Mutating an antibody Fv against a cupin

The surface that this antibody covered on its target, a cupin, combined hydrophobic side chains on several strands with neighboring loops rich in proline, histidine and charged residues. All structures and binding outcomes described here were predicted, not measured.

Target sequence: MHGTIDVSQAAAEELEKARTSPHGRSARALLHDGHLRHTLLAILDGEVLGDHLKPPAATLHVLSGTFVVRSDGPDLRLDAGQLAVLPGPRHDVTADGDSTGILTTLAD

Starting Fv: VH: QITLKESGPTLVKPTQTLTLTCTFSGFSLSIFGVGISWIRQPPGKALEWLALINSYGNVENNPSLKSRLTVTKDTSKNQVVLTMTNMDPVDTATYYCARFDQFTAFDYWGQGTLVTVSS VL: DIQMTQSPSSLSTSVGDRVTITCRASQGIHKYLAWYQQKPGKAPKLLIYEASTLQSGVASRFSGSGSGTDFTFTISSLQPEDVATYFCQQKLRFPFTFGQGTKLEIK

Predicted structure:
Amino acid sequence: MHGTIDVSQAAAEELEKARTSPHGRSARALLHDGHLRHTLLAILDGEVLGDHLKPPAATLHVLSGTFVVRSDGPDLRLDAGQLAVLPGPRHDVTADGDSTGILTTLAD
Amino acid sequence: QITLKESGPTLVKPTQTLTLTCTFSGFSLSIFGVGISWIRQPPGKALEWLALINSYGNVENNPSLKSRLTVTKDTSKNQVVLTMTNMDPVDTATYYCARFDQFTAFDYWGQGTLVTVSS
Amino acid sequence: DIQMTQSPSSLSTSVGDRVTITCRASQGIHKYLAWYQQKPGKAPKLLIYEASTLQSGVASRFSGSGSGTDFTFTISSLQPEDVATYFCQQKLRFPFTFGQGTKLEIK
Repeated sequence: MHGTIDVSQAAAEELEKARTSPHGRSARALLHDGHLRHTLLAILDGEVLGDHLKPPAATLHVLSGTFVVRSDGPDLRLDAGQLAVLPGPRHDVTADGDSTGILTTLAD
Repeated sequence: QITLKESGPTLVKPTQTLTLTCTFSGFSLSIFGVGISWIRQPPGKALEWLALINSYGNVENNPSLKSRLTVTKDTSKNQVVLTMTNMDPVDTATYYCARFDQFTAFDYWGQGTLVTVSS
Repeated sequence: DIQMTQSPSSLSTSVGDRVTITCRASQGIHKYLAWYQQKPGKAPKLLIYEASTLQSGVASRFSGSGSGTDFTFTISSLQPEDVATYFCQQKLRFPFTFGQGTKLEIK
């Protein structure tokens, strides 16, 4: 009956978890459909997710704030409302301002 | 309760290939931000990170050893396998598998297995 | 690669003393540094992650501080069971790298 997710509310909740966490970052599984995974990310201003978070096939959709994705090539700056394929195989993600986004991946 | 355990040969001759298996329990490798690494420590020396297999199945190898390392997983058996080619006496070390968690660090370690490389 | 350099290499001090160990990264790593304790014949044990956050179940006499390139690990009052080698490790970028270790002994 109720299979929908209020993404705006989830983003606000996850951002508050990040603010109360000593880590300044928080993630929540939004939904799984077979191999498809949606993960909500909340990252406070200046916090970084390093190389170890590289998914093999992934997109990042920015809900609020800005993510800067750094790789061997030019930086990829994603503002709210933008969606991109994350560069591989090496990158990190930095929040410029308190930021939220949806990471979409294929699971094994 | 989370555990990891290394298994495999403890004595290997120079030029042979080492195969080590990490068997883990109490967590799933499919969890977001979780990975398993191989880390070695020569007697009396610093830890050296060898590789990580992440929750997506991607493998990152230490570039200093990249051509020698292969890491694979078998999620049905909760196992991660390290293969290291062309072993040399300088590779004598205790080999650990350890769980990496993106929000903390290497939070759980196996007991380690000493691998001696000699003729 | 990011090199992690610890100081001192070894330290001998008395029970009850304050112990300070430093770790320097060759590049900025923000706060993405961990500290481990390793007793002879045992695997490392995570004490502190993200420079200053104490791992669950770790005694409060252990603490860490720093960001960027310079990090400090402190034992506020040394206990006999703290005899071990201590390592820092950066987790920002592959390859993950460890400091060479600081061997702590009691006089």

Binder residues carry H: for the heavy chain or L: for the light, and target residues have no prefix. Numbering is sequential along each chain. Each variant was made from, and compared with, the best design so far, called the incumbent.

Consider first H:F32Y + L:F94I. It greatly hurt predicted binding. H:F32 had rested on A27, T39 and L41, and L:F94 on D51 and H52. The variant could not be placed reliably, so a hydroxyl on a largely nonpolar patch and a lost aromatic ring were only possible causes.

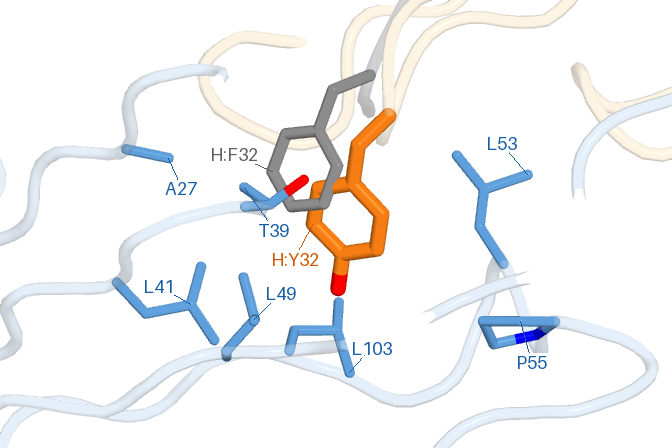
H:F32Y near A27, T39 and L41, with the old side chain gray, the new one orange and target residues blue. Here and below, any dashes link polar atoms that lie close in one sampled model; the text goes by what most predictions agree on, which may be fewer bonds.

Once H:G33F + L:F94D was in the sequence, predicted affinity was far lower. H:G33 had made no steady contact, and no dependable complex emerged. The added ring may have crowded its loop, or the aspartate may have repelled D51.

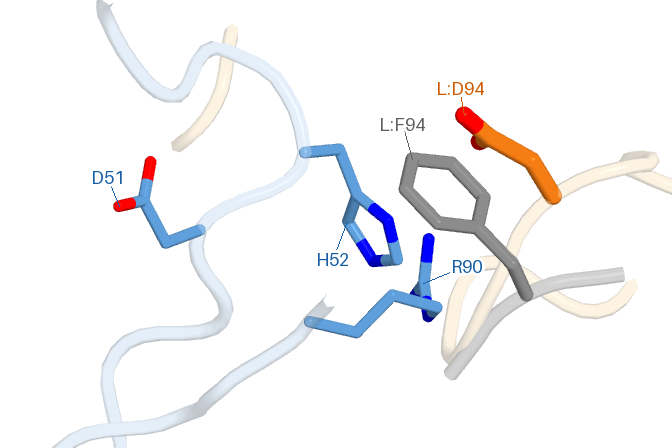
L:F94D near D51, H52 and R90.

The H:Y56N + L:E50D form was predicted to grip less tightly. H:Y56 had covered P55 and T105, while L:E50 formed a salt bridge with R25. The shorter replacements perhaps could not reach these partners, although their placement was uncertain.

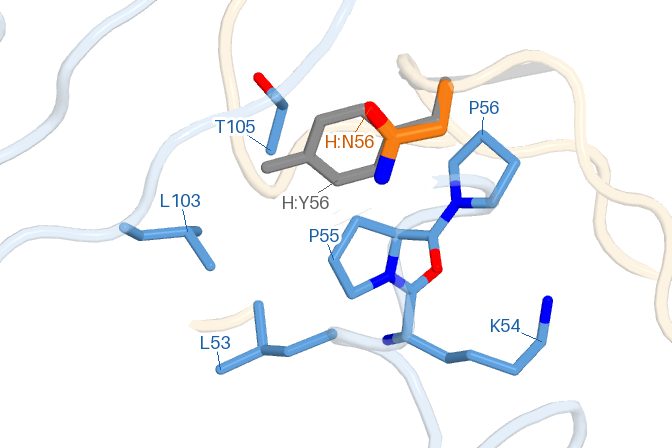
H:Y56N, laid onto the incumbent's pose, near P55 and T105.

For H:N58E + H:F103L, computed binding moved downward. H:N58 had hydrogen-bonded to the K54 backbone, and H:F103 had lain against R25 and S26. Either interaction could have suffered, but the model was too uncertain to show which.

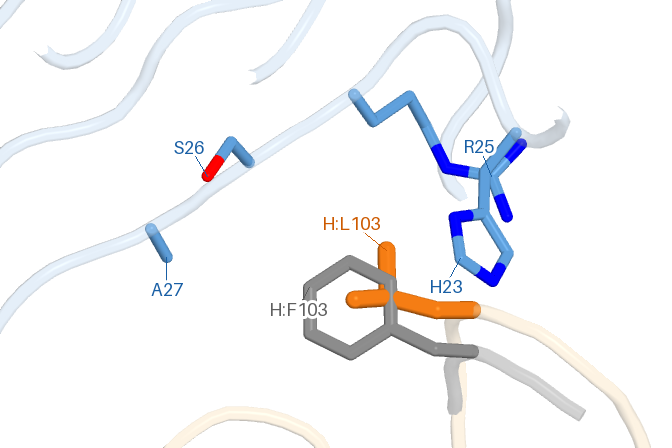
H:F103L near H23, R25, S26 and A27.

Next came H:E60W + H:Q102V. It severely hurt predicted binding. Tryptophan could not preserve the salt bridge from H:E60 to R90, while H:Q102 had only grazed R25, L49 and H52. Without a trustworthy structure, lost charge could not be separated from poor fit.

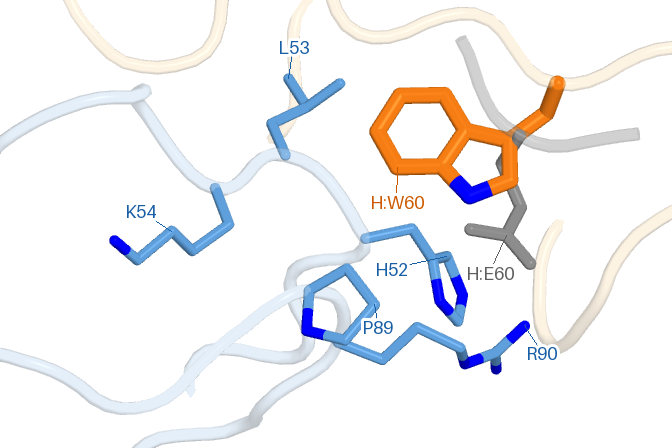
H:E60W near L53 and R90.

With H:F103T + L:Y32F in place, expected affinity was much lower. The pair removed the ring lying on R25 and S26, along with the L:Y32 hydroxyl that had bonded to E47 and the V48 backbone. No clear binding mode remained, plausibly because nothing replaced these interactions.

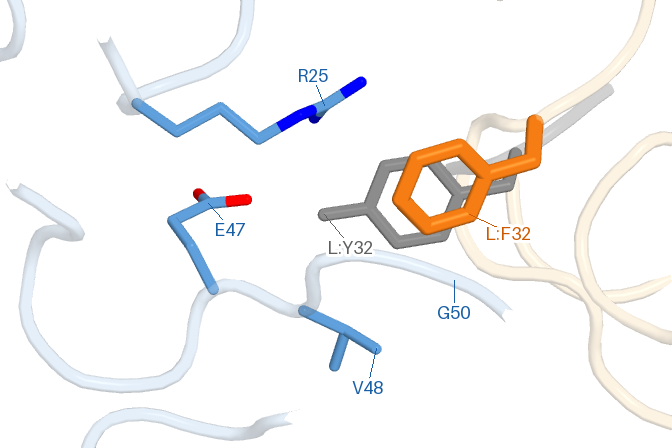
L:Y32F near R25, E47 and V48.

The H:N58S + L:Y49N form was predicted to grip more tightly and became the incumbent. H:S58 lay against L53, where asparagine had bonded to the K54 backbone, and L:N49 kept little of tyrosine's contact with H23. Meanwhile H:Y56 gained a hydrogen bond to T105 and contact with L106, and H:E60 settled against R90. The smaller serine may have let CDR-H2 sit closer, although neither mutation was tested alone.

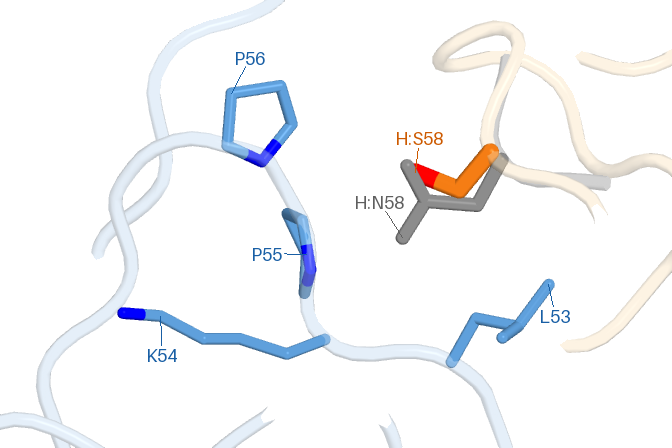
H:N58S near L53 and K54.

For L:Y32L + L:E50Y, computed binding moved sharply upward, and both mutations were carried forward. L:E50 had paired with R25 but also sat near the like-charged E47. Its replacement lay against H23 and R25 and took over the hydrogen bonds from L:Y32 to E47 and the V48 backbone, while L:L32 covered V48 and G50. The pair apparently relieved a repulsion while preserving the polar contacts from a different loop.

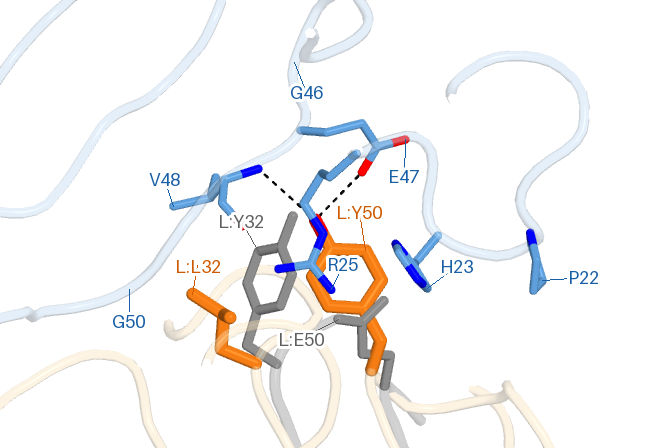
L:E50Y + L:Y32L near H23, R25, E47, V48 and G50.

Now take H:Q102H + L:L32Y. It greatly hurt predicted binding. H:Q102 had bonded to the G50 backbone and touched H52, and L:L32 had covered V48 and G50. No reliable complex was obtained, but the restored tyrosine may have competed with L:Y50 for one site.

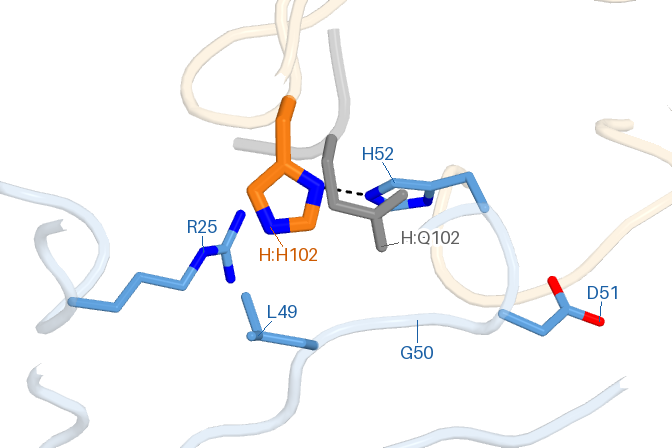
H:Q102H near G50 and H52.

Once H:E60F + L:Y50I + L:L92R was introduced, predicted affinity was lower. H:F60 touched L53 and R90 without the salt bridge, and L:I50 kept only the H23 contact, losing both hydrogen bonds. L:R92 retained a backbone bond to D51 and added a salt bridge to D92, which apparently did not offset those losses.

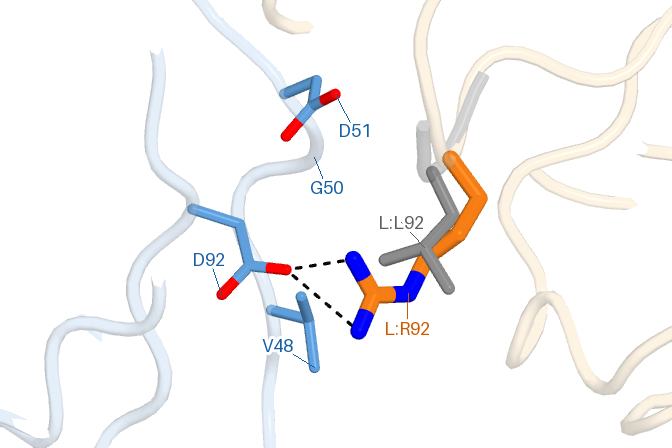
L:L92R near D51 and D92.

The L:L32I + L:F94P form held less tightly in the model. Isoleucine kept V48 but lost G50. Proline, which has no amide hydrogen, gave up the backbone bond to D51 and touched only H52, whereas phenylalanine had also covered D51, L53 and R90. Elsewhere, H:Y56 lost its bond to T105 and gained a backbone bond to D108, suggesting a wider shift.

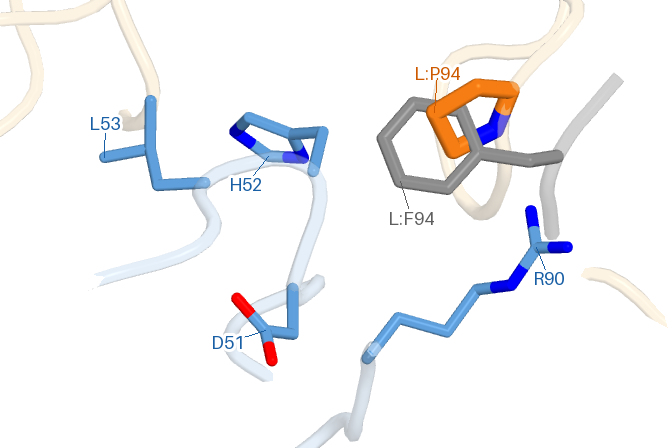
L:F94P near D51, H52, L53 and R90.

For H:F32W + H:S55G + L:N49Y, predicted binding moved upward, giving a new incumbent. Tryptophan kept the contacts with A27 and L103 but lost T39, and glycine, like serine, scarcely reached D108. L:Y49 regained its packing against H23, and L:K91 no longer sat close to the like-charged R25. Those last two changes plausibly helped, but the contacts showed no clear benefit from either heavy-chain mutation.

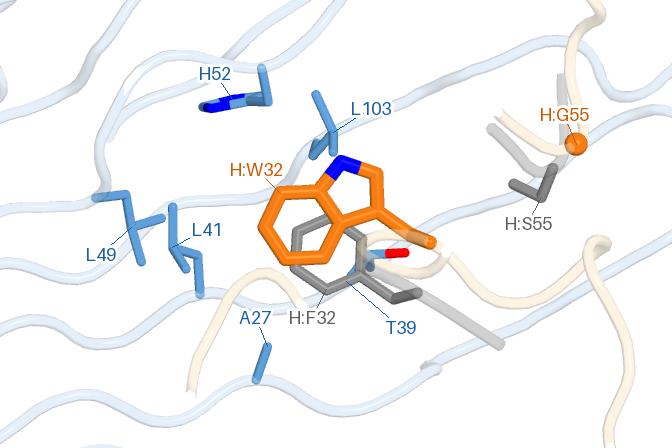
H:F32W + H:S55G, shown with A27, T39 and L103.

Consider H:F103T + L:R93N. It badly hurt predicted binding. H:F103 had spanned H23, R25, S26, A27 and L49, whereas threonine kept only the backbone bond to R25. Asparagine gave up the salt bridges from L:R93 to D51 and D92. Lost packing and lost charge pairing could both have contributed.

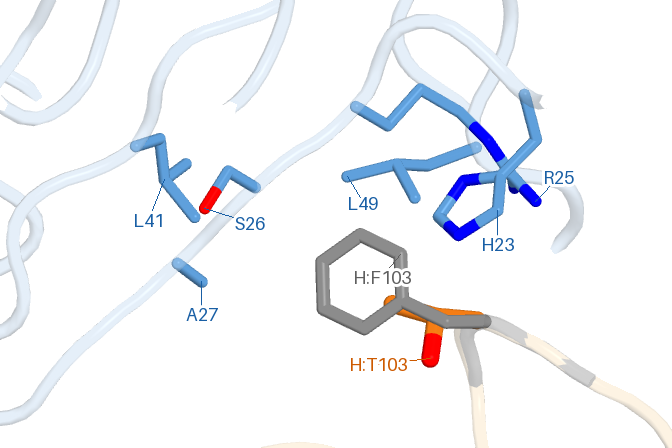
H:F103T near H23, R25, S26, A27 and L49.

With H:E60S + H:Q102H + L:T53V in the sequence, expected affinity was about the same, and the incumbent stayed. Serine kept L53 but lost the R90 salt bridge, and valine touched P22 as threonine had. Histidine lost the bond to G50 but retained one to H52, while fitting against L49, G50 and H52. Its tolerance here pointed toward L:L32Y as the likelier problem in the earlier pair.

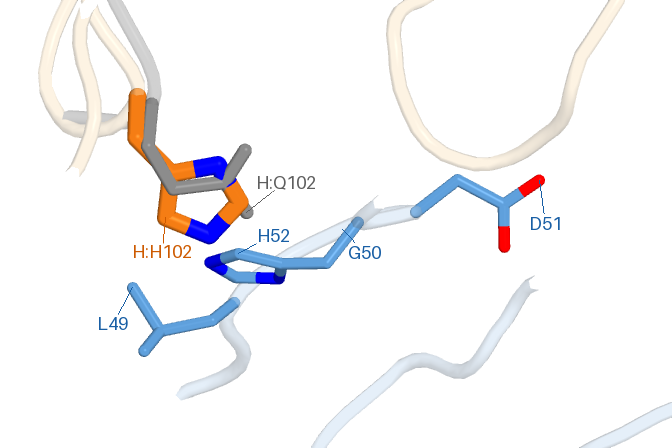
H:Q102H near L49, G50 and H52.

The H:Y56L + H:Q102L form was predicted to grip about as tightly and was not retained. H:L56 lost P55 and T105 but covered P56 and L106 through D108. H:L102 gave up the hydrogen bonds to G50 and H52 and lay against L49 and H52. Nonpolar contact may have compensated for the missing bonds.

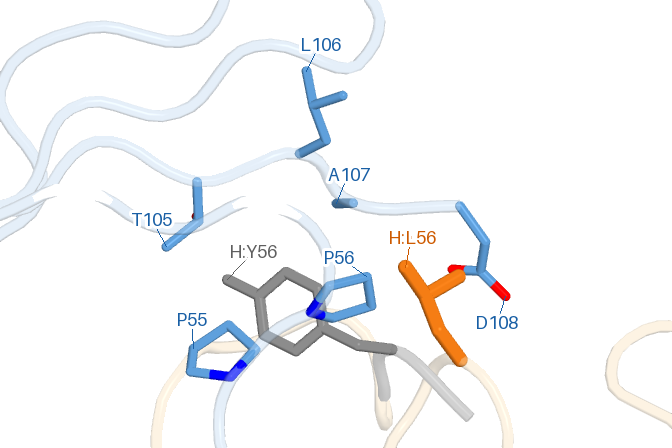
H:Y56L near P55, P56 and T105 through D108.

For H:N54I + L:F94K, computed binding moved downward. Isoleucine made fuller contact with L53. Lysine added a salt bridge to D51 and hydrogen bonds to R90 and the H52 backbone, but lost the ring's packing against H52 and L53. H:Y56 also lost P56, L106 and its bond to T105. Burying a charge costs favorable interactions with water, so the new polar contacts may have repaid too little.

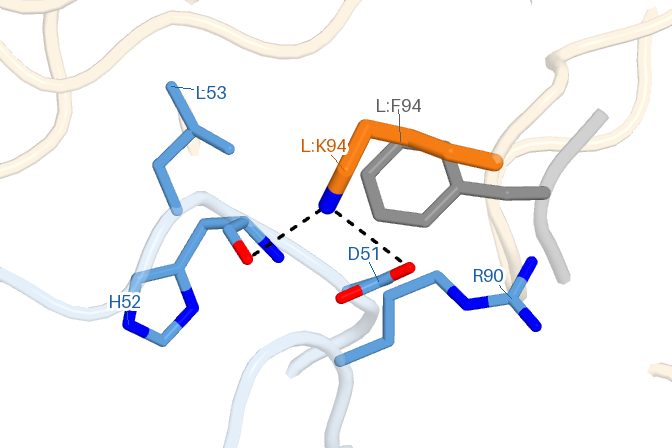
L:F94K near D51, H52, L53 and R90.

Now take H:W32M + H:F103Y + L:Y50K. It greatly hurt predicted binding. Methionine exchanged A27 for T39, and H:Y103 lost H23, S26 and A27, perhaps because its hydroxyl displaced the ring. L:K50 paired with E47 and bonded to the H23 backbone, but lost the V48 bond and brought positive charge near R25. Between these opposite charges, an acid and a base each appeared to meet a repelling neighbor.

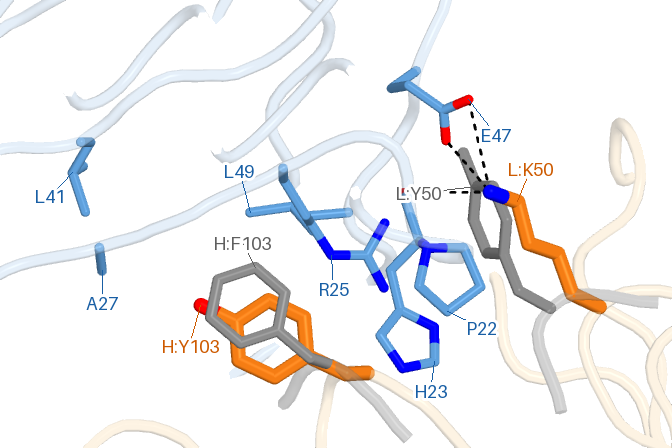
H:F103Y + L:Y50K near H23, R25, E47 and L49.

The best design was therefore the incumbent carrying H:F32W + H:S55G + H:N58S + L:Y32L + L:E50Y, with L:Y49 restored. Its predicted binding was far better than that of the starting Fv, and its interface was modelled with confidence.

Final Fv: VH: QITLKESGPTLVKPTQTLTLTCTFSGFSLSIWGVGISWIRQPPGKALEWLALINGYGSVENNPSLKSRLTVTKDTSKNQVVLTMTNMDPVDTATYYCARFDQFTAFDYWGQGTLVTVSS VL: DIQMTQSPSSLSTSVGDRVTITCRASQGIHKLLAWYQQKPGKAPKLLIYYASTLQSGVASRFSGSGSGTDFTFTISSLQPEDVATYFCQQKLRFPFTFGQGTKLEIK

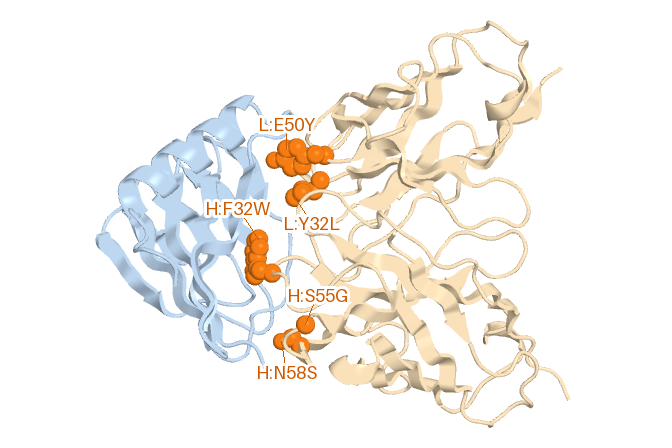
The final complex, with the target pale blue, the binder pale orange and side chains that differ from the start as orange spheres.

Because mutations always came in groups, preferences at single positions remained inferences. The predictions favored an interface carried by aromatic rings: H:F103 across H23, R25 through A27 and L49, L:F94 over D51 through L53 and R90, H:W32 on A27 and L103, and L:Y49 on H23. Between R25 and E47 they favored the neutral, hydrogen-bonding L:Y50, accompanied by leucine at L:32. A small H:S58 suited the surface at L53, and L:R93 complemented the acidic D51 and D92.

The predictions allowed more freedom at H:56, which accepted tyrosine or leucine, at H:60, which accepted glutamate or serine, and at H:102, which accepted glutamine, histidine or leucine. They argued against replacing phenylalanine at H:103 or L:94, putting a charge at L:50 or a bulky ring at H:60, and placing tyrosines at both L:32 and L:50.